# Fitting a minibinder to the loops of SsaA

How does a small protein grip a surface made mostly of loops? The site considered here, on the bacterial secretory antigen SsaA, is rich in tyrosine and glycine. Tyrosine offers a broad ring to lean against, while glycine leaves the backbone open to a close approach. A binder must cover those rings and also satisfy the polar groups it hides from water.

The target's sequence is: MTTTAAPSSNGRSISNGYASGSNLYTSGQCTYYVFDRVGGKIGSTWGNASNWANAAASSGYTVNNTPKVGAIMQTTQGYYGHVAYVEGVNSNGSVRVSEMNYGHGAGVVTSRTISANQAGSYNFIH

The starting binder, 75 residues long, is: SSARKRRIYSRKYRRLLRKYRRLKAIADPGDPAAQQKLREMGDMLAYLKKSLRTGNFDDGANNDQFNAHFERLVA

The predicted pose of the binder on its target:
Amino acid sequence: MTTTAAPSSNGRSISNGYASGSNLYTSGQCTYYVFDRVGGKIGSTWGNASNWANAAASSGYTVNNTPKVGAIMQTTQGYYGHVAYVEGVNSNGSVRVSEMNYGHGAGVVTSRTISANQAGSYNFIH
Amino acid sequence: SSARKRRIYSRKYRRLLRKYRRLKAIADPGDPAAQQKLREMGDMLAYLKKSLRTGNFDDGANNDQFNAHFERLVA
Repeated sequence: MTTTAAPSSNGRSISNGYASGSNLYTSGQCTYYVFDRVGGKIGSTWGNASNWANAAASSGYTVNNTPKVGAIMQTTQGYYGHVAYVEGVNSNGSVRVSEMNYGHGAGVVTSRTISANQAGSYNFIH
Repeated sequence: SSARKRRIYSRKYRRLLRKYRRLKAIADPGDPAAQQKLREMGDMLAYLKKSLRTGNFDDGANNDQFNAHFERLVA
């Protein structure tokens, strides 16, 4: 048996994850939007966005610095941190994201493009 | 602007520090609500101080959530 862990890879991913039930994140905030955007296929109790990379890794998700469509872009910058949904990755490595409450008020969804240079400073949860 | 955000953060820092010192002076060490509030104040003071020291002000991510939290702490 069994002591050989399947790699911590353990097989969890956003594309194959389990829906975790109700969205328990605060309505209007970035965490709420991203949980909804990924179909609830991540933890519902990961806390502030600043904790999401650690929580995801502890839950068996892959966390790295490589953007991919459908991944969660995460940073600990700011008081609470921030998360966004990756809508696209351009051939030059720049990353298009959508997010909620990024400077335009609670509940407001906007998009922006992250330069390839800056993308390397973010965590991406897959 | 950066100058505007510096002024706002400075004002928040001074208000929060004053409230923190007052609560710390009178709070019962055995009162878990007061001790939690003191911890949250300390965390926010450290964040504000770091922002003022580095000049790296939050560029709008979750500002309304931060402002609401600040107002709860200084209420």

All structures and binding effects described here are predicted by computation, and none is measured.

At the start, binder helix 2 sets M44 and Y47 against the target's G78–Y79 stretch. The following loop, including binder residues 58 to 62, reaches target G78, G81, H82 and N101–G103. Helix 3 brings binder D64, Q65, F66 and H69 to target Q29, Y79, Y80 and N101.

All substitutions are in the binder. Each candidate is made from the current lead, the best design so far, and its substitutions carry forward only if it improves on that lead.

## 1. D43R+A61S+N62G

Is D43R+A61S+N62G harmful or helpful? Neither, the prediction suggests. Binder position 43, in helix 2, only grazes target Y79 with either charge. In the loop, S61 gains a hydrogen bond to target H82 but loses alanine's contact with Y102. G62 gives up asparagine's hydrogen bonds to target G81 and N101. Gains and losses may cancel, and the starting design stays.

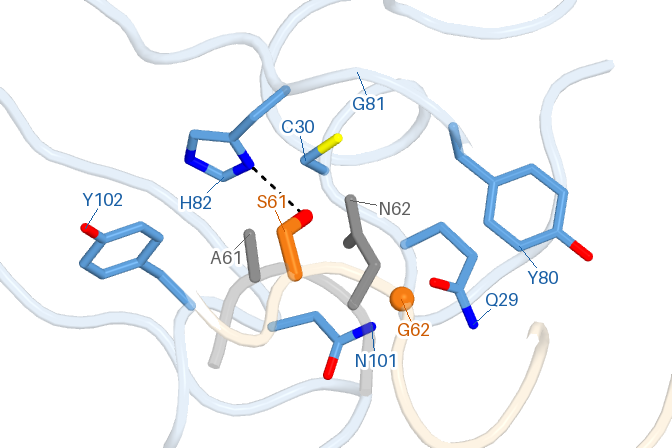
A61S and N62G near target G81, H82, N101 and Y102, with old side chains in gray, new ones in orange and target residues in blue. Throughout, dashed lines are the polar contacts of just the one model drawn; a bond that most other predictions lack is treated as absent in the text.

## 2. Y47I+Q65Y+F66M

Could Y47I+Q65Y+F66M boost affinity? No, predicted binding falls sharply, and the model cannot place the binder reliably. In the lead, binder Y47 and F66 both lie against target Y79, while Q65 meets Q29 and Y80. Removing those rings may strip Y79 of its cover, but the bulkier residue at 65 could also be responsible.

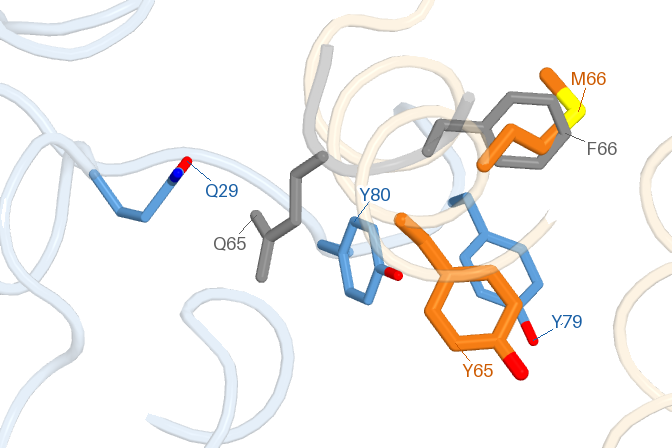
Q65Y and F66M, laid onto the earlier pose, near target Q29, Y79 and Y80.

## 3. Q65E

Suppose we introduce Q65E alone: what happens to binding? It is predicted to drop steeply, with no dependable bound arrangement. Glutamate has nearly the shape of glutamine, but carries a negative charge and cannot donate a hydrogen bond. Pressed against target Q29 and Y80, this helix 3 position probably offers too little to repay separating a charge from water.

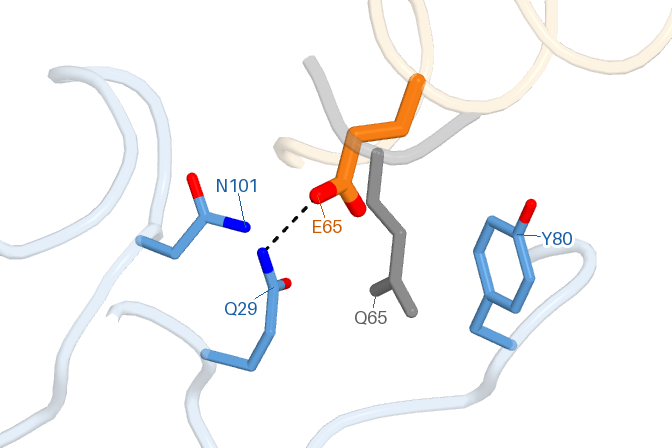
Q65E beside target Q29, Y80 and N101.

## 4. A61V+N62L+H69F

Is binding preserved in A61V+N62L+H69F? No, it is predicted to be much weaker, and the binder's placement becomes uncertain. Leucine cannot reproduce the side-chain hydrogen bonding of binder N62, nor can phenylalanine replace the bond from H69 to target Y80. Valine adds bulk where A61 meets target H82 and Y102. Any of these could contribute.

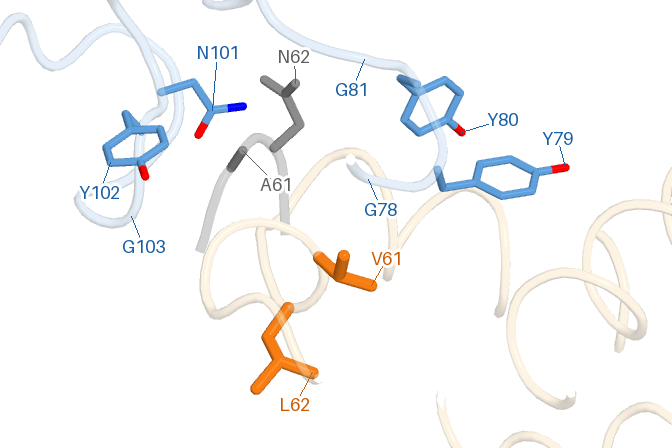
N62L and A61V, laid onto the earlier pose, near target G78–G81 and N101–G103.

## 5. N62R

Does N62R favour binding or disfavour it? It disfavours it in the model, which finds no trustworthy complex. Binder N62 lies close enough to target N101 for their backbones to hydrogen-bond. Arginine has donors to spare, but its long, charged side chain is probably hard to accommodate at such close quarters.

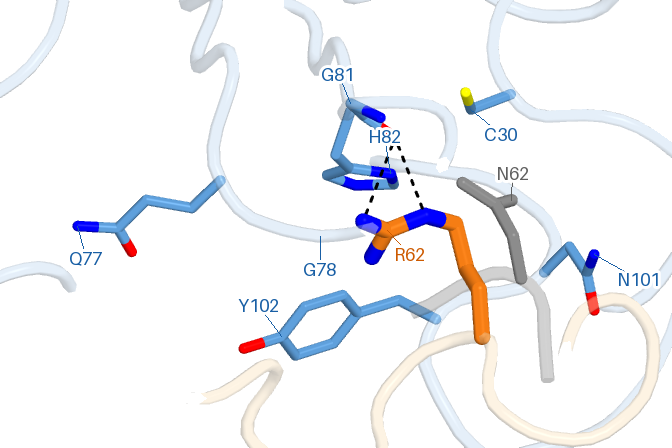
N62R near target G81, H82, N101 and Y102.

## 6. A61L

After A61L, does binding go down? Yes, it is predicted to weaken, leaving the geometry unresolved. The methyl group of binder A61 already reaches target H82 and Y102. A larger hydrophobic group helps only where there is space to fill, and leucine may push the loop away.

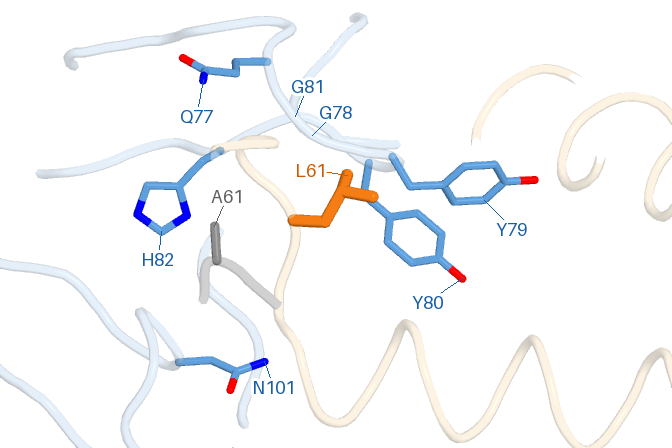
A61L, laid onto the earlier pose, near target Q77–H82 and N101.

## 7. D43E+Y47R+A61M

Is D43E+Y47R+A61M harmful or helpful? Very harmful, by prediction, with no convincing fit. The substitution at peripheral position 43 is conservative. Arginine at 47, however, puts a flexible charged chain where a ring meets target G78 and Y79, and methionine again enlarges position 61. These are the likelier causes, though we cannot separate them.

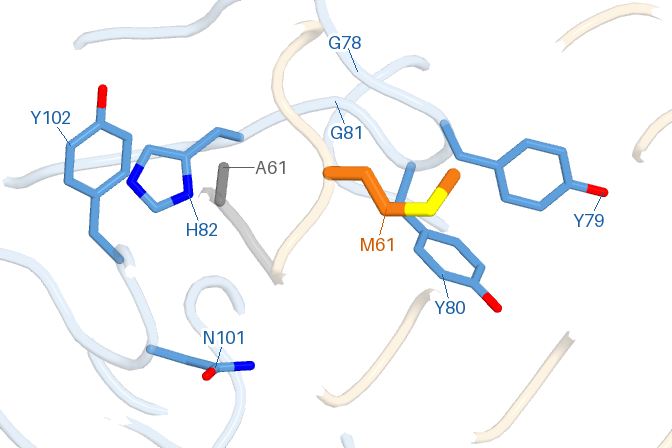
A61M, laid onto the earlier pose, near target G78–H82, N101 and Y102.

## 8. D28S

Could D28S strengthen binding? No, predicted binding stays level. Binder position 28 lies in a loop and makes no lasting contact with the target as either aspartate or serine. Removing its charge offers no evident advantage, so the starting design remains the lead.

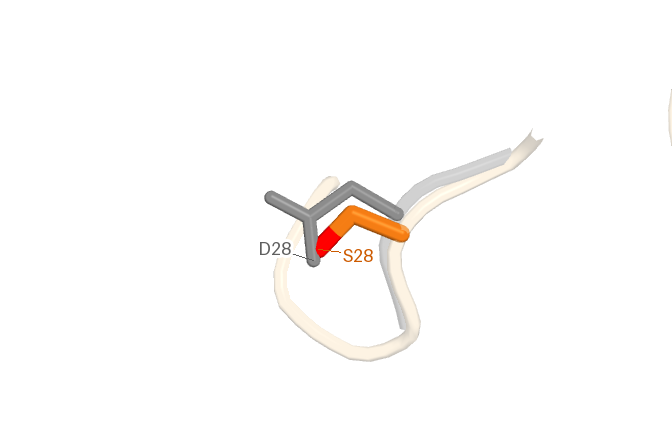
D28S, with the old binder laid onto the new pose and no target residue close enough to be drawn.

## 9. K5L+G60R+A61S

If we introduce K5L+G60R+A61S, what happens to binding? It is predicted to increase greatly, and this candidate becomes the current lead. Binder R60 keeps glycine's backbone hydrogen bond to target G103 and adds contact with Y102 and G103. Arginine's long chain and flat tip are well suited to lying along an aromatic ring.

S61 still meets target H82, though no longer Y102, and L5 in helix 1 makes no stable contact. Nearby, binder N62 trades its bond to the G81 backbone for contact against N101, and Q65 gains a backbone hydrogen bond with target Y80. R60 is an appealing explanation, but the gain belongs to all three substitutions together.

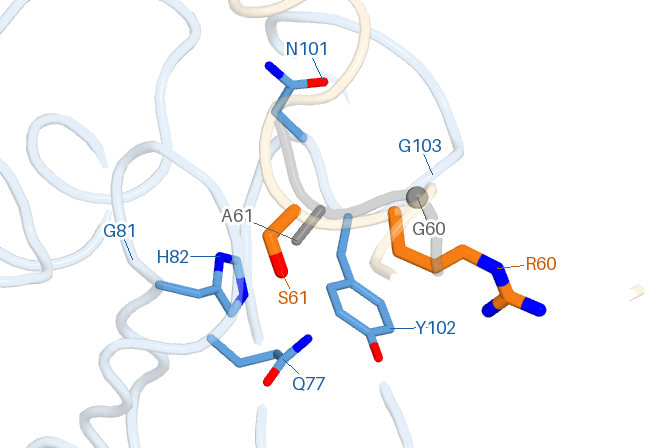
A61S and G60R near target H82, N101, Y102 and G103.

## 10. D43R+Y47F+D59V

Is binding preserved in D43R+Y47F+D59V? Yes, it is predicted to be essentially unchanged, so the lead stays. F47 covers target G78 and Y79 as tyrosine does, suggesting that the hydroxyl is dispensable. R43 only skims Y79, and loop position 59 stays out of regular contact. Binder N62 regains its bond to target G81, while R60 stops resting against G103 and Q65 loses its backbone bond with Y80.

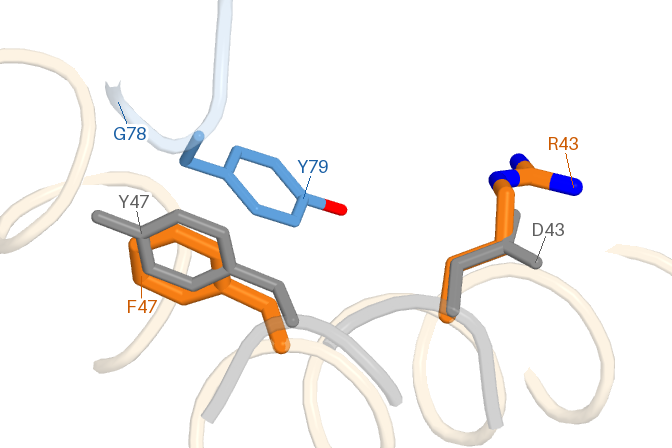
Y47F and D43R beside target G78 and Y79.

## 11. D43R+Y47F+Q65E

Does D43R+Y47F+Q65E favour binding or disfavour it? The prediction goes against it. Positions 43 and 47 keep their contacts, and both substitutions were tolerated in the previous candidate, which points to Q65E. Glutamate forms a hydrogen bond to target Q29 but loses contact with Y80. The new bond apparently does not make up for leaving that ring.

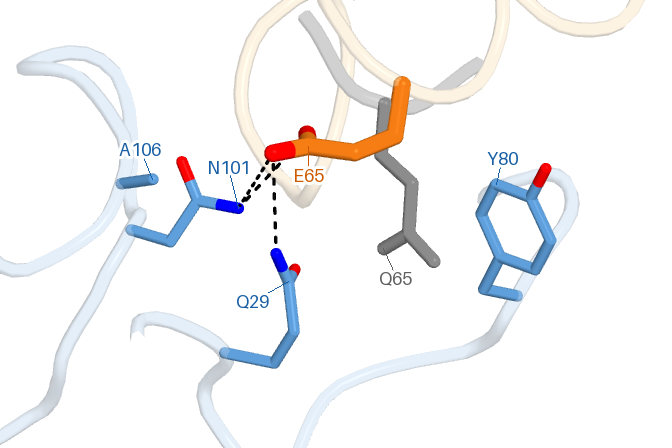
Q65E near target Q29, Y80, N101 and A106.

## 12. Y47F+N62S+F66L

With Y47F+N62S+F66L, does binding go down? Yes, steeply in the model, and no reliable complex emerges. F47 has been tolerated before, so suspicion falls on the others. Serine shortens the binder side chain that bonds to target N101, and leucine removes the ring that F66 presents to Y79. This candidate alone cannot tell us which matters.

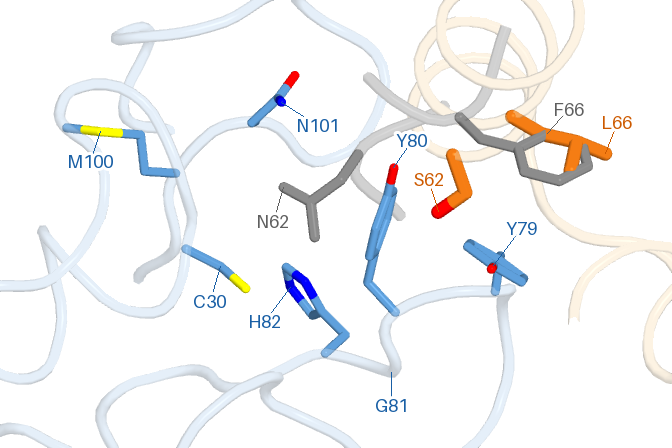
N62S and F66L, laid onto the earlier pose, near target Y79–H82, M100 and N101.

## 13. Y47T+D58M+D64E

Is Y47T+D58M+D64E harmful or helpful? Strongly harmful, the calculation suggests, with the binder's position in doubt. Threonine offers much less surface to target G78 and Y79 than tyrosine. Methionine replaces the short D58 side chain against G78. Glutamate lengthens binder D64, possibly misaligning its hydrogen bonds to target N101 and the A106 backbone. The cost cannot be assigned to any one.

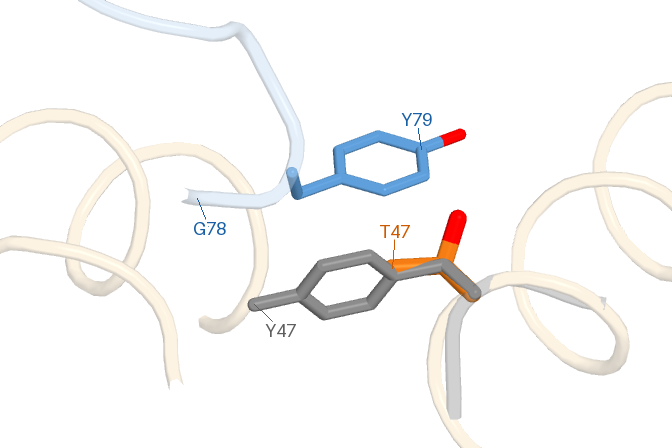
Y47T, laid onto the earlier pose, beside target G78 and Y79.

## 14. M44L+F66W+H69Y

Could M44L+F66W+H69Y boost affinity? No, a large loss is predicted, without a credible docking arrangement. Binder M44 and F66 both rest against target Y79, and H69 hydrogen-bonds to Y80. A branched chain and two larger rings may not fit the same space, although their individual effects are unknown.

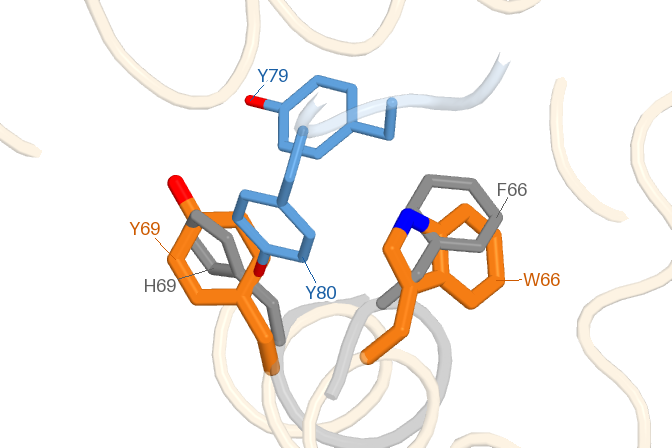
H69Y and F66W, laid onto the earlier pose, beside target Y79 and Y80.

## 15. N62G

Suppose we introduce N62G: what happens to binding? It is predicted to increase, making this the current lead. Glycine gives up asparagine's side-chain contacts with target N101 but keeps the backbone hydrogen bond. Lost contacts do not explain a gain, so perhaps a smaller residue lets the loop settle more comfortably. The same substitution brought no net benefit in candidate 1, but there it accompanied other changes in a binder lacking R60.

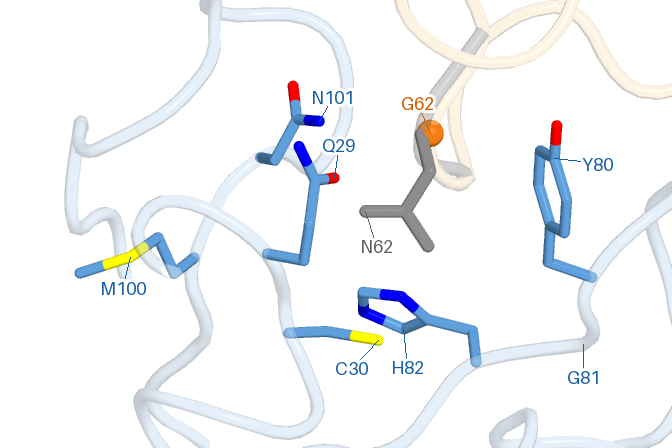
N62G near target Q29, Y80–H82, M100 and N101.

## 16. R60F

Is binding preserved in R60F? No, it is predicted to be greatly reduced, and the bound geometry becomes unclear. Binder R60 lies along target Y102 and G103, with a backbone hydrogen bond to the latter. Phenylalanine might seem a natural partner for tyrosine, but it lacks arginine's reach, flexibility and charge. Since glycine also supports a defined complex, the rigid ring may itself be an obstacle.

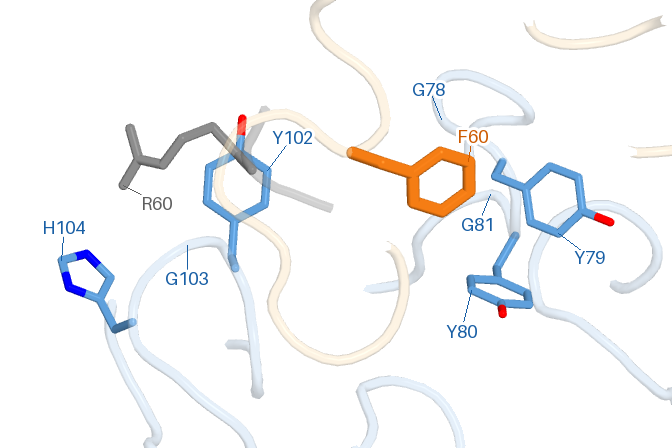
R60F, laid onto the earlier pose, near target G78–G81 and Y102–H104.

## 17. D58G

Does D58G favour binding or disfavour it? It strongly disfavours it, according to the model. Binder D58 rests against target G78, which glycine scarcely reaches. Binder D59 and S61 gain contact with target Y102, and S61 hydrogen-bonds to H82, yet these additions do not compensate. Aspartate may both fill the space by G78 and steady the loop.

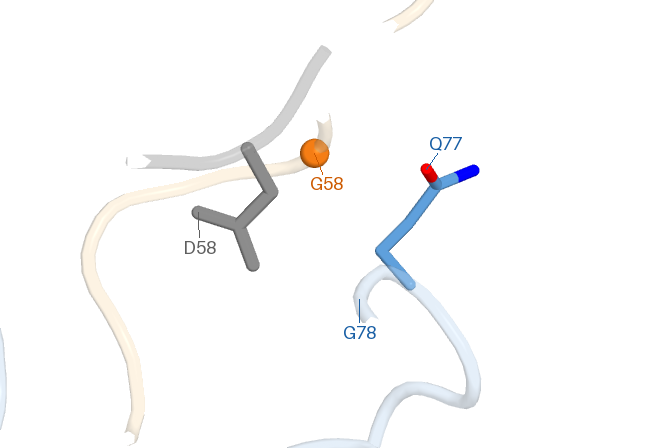
D58G beside target Q77 and G78.

## 18. G62S

After G62S, does binding go down? No, it is predicted to stay level, and G62 is retained. Serine keeps the backbone bond to target N101 and adds a hydrogen bond to Q29, while binder D58 gains one to the G78 backbone. These bonds may merely replace bonds to water. Serine's acceptability here also makes F66L the likelier cause of the loss in candidate 12.

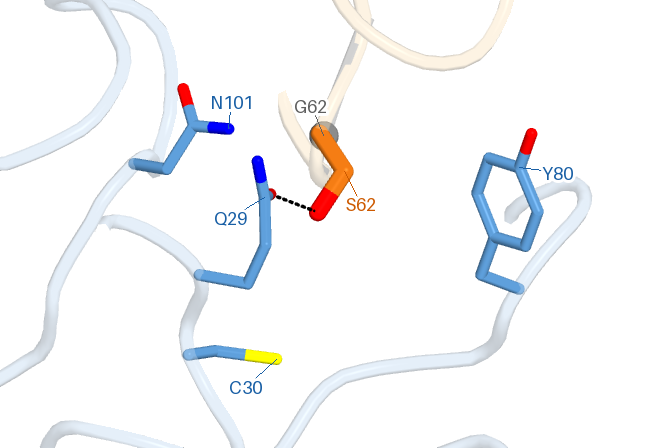
G62S near target Q29, C30, Y80 and N101.

## What this target wants

The best design is candidate 15, which carries K5L+G60R+A61S+N62G. It is predicted to bind far better than the start, with a confidently modelled interface.

Its sequence is: SSARLRRIYSRKYRRLLRKYRRLKAIADPGDPAAQQKLREMGDMLAYLKKSLRTGNFDDRSGNDQFNAHFERLVA

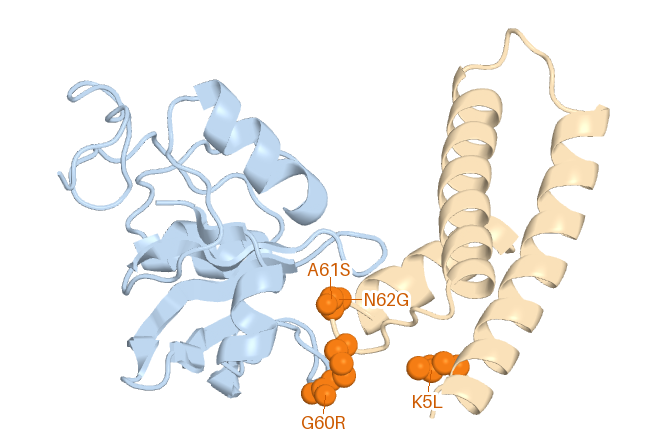
The final complex, with the target in pale blue, the binder in pale orange and side chains that differ from the start as orange spheres.

The predictions favour surrounding target Y79 with binder M44, a tyrosine or phenylalanine at 47, and F66. In helix 3, they favour neutral Q65 against target Q29 and Y80, with D64 hydrogen-bonding to N101 and A106, and H69 to Y80. The evidence is direct for Q65, whereas the other positions were changed only in combinations.

In the binder loop, they favour D58 against target G78, arginine at 60 along Y102 and G103, a small residue such as serine at 61 beside H82, and glycine or serine at 62. The backbones of 60 and 62 should stay paired with target G103 and N101. Binder positions 5, 28, 43 and 59 contribute little direct contact in the lead.

The predictions argue against glycine at 58, phenylalanine at 60, bulky side chains at 61 or 62, and glutamate at 65. Less directly, they discourage giving up the rings at 47 and 66. On this surface, they favour a close fit of loop and rings over extra bulk or extra hydrogen bonds.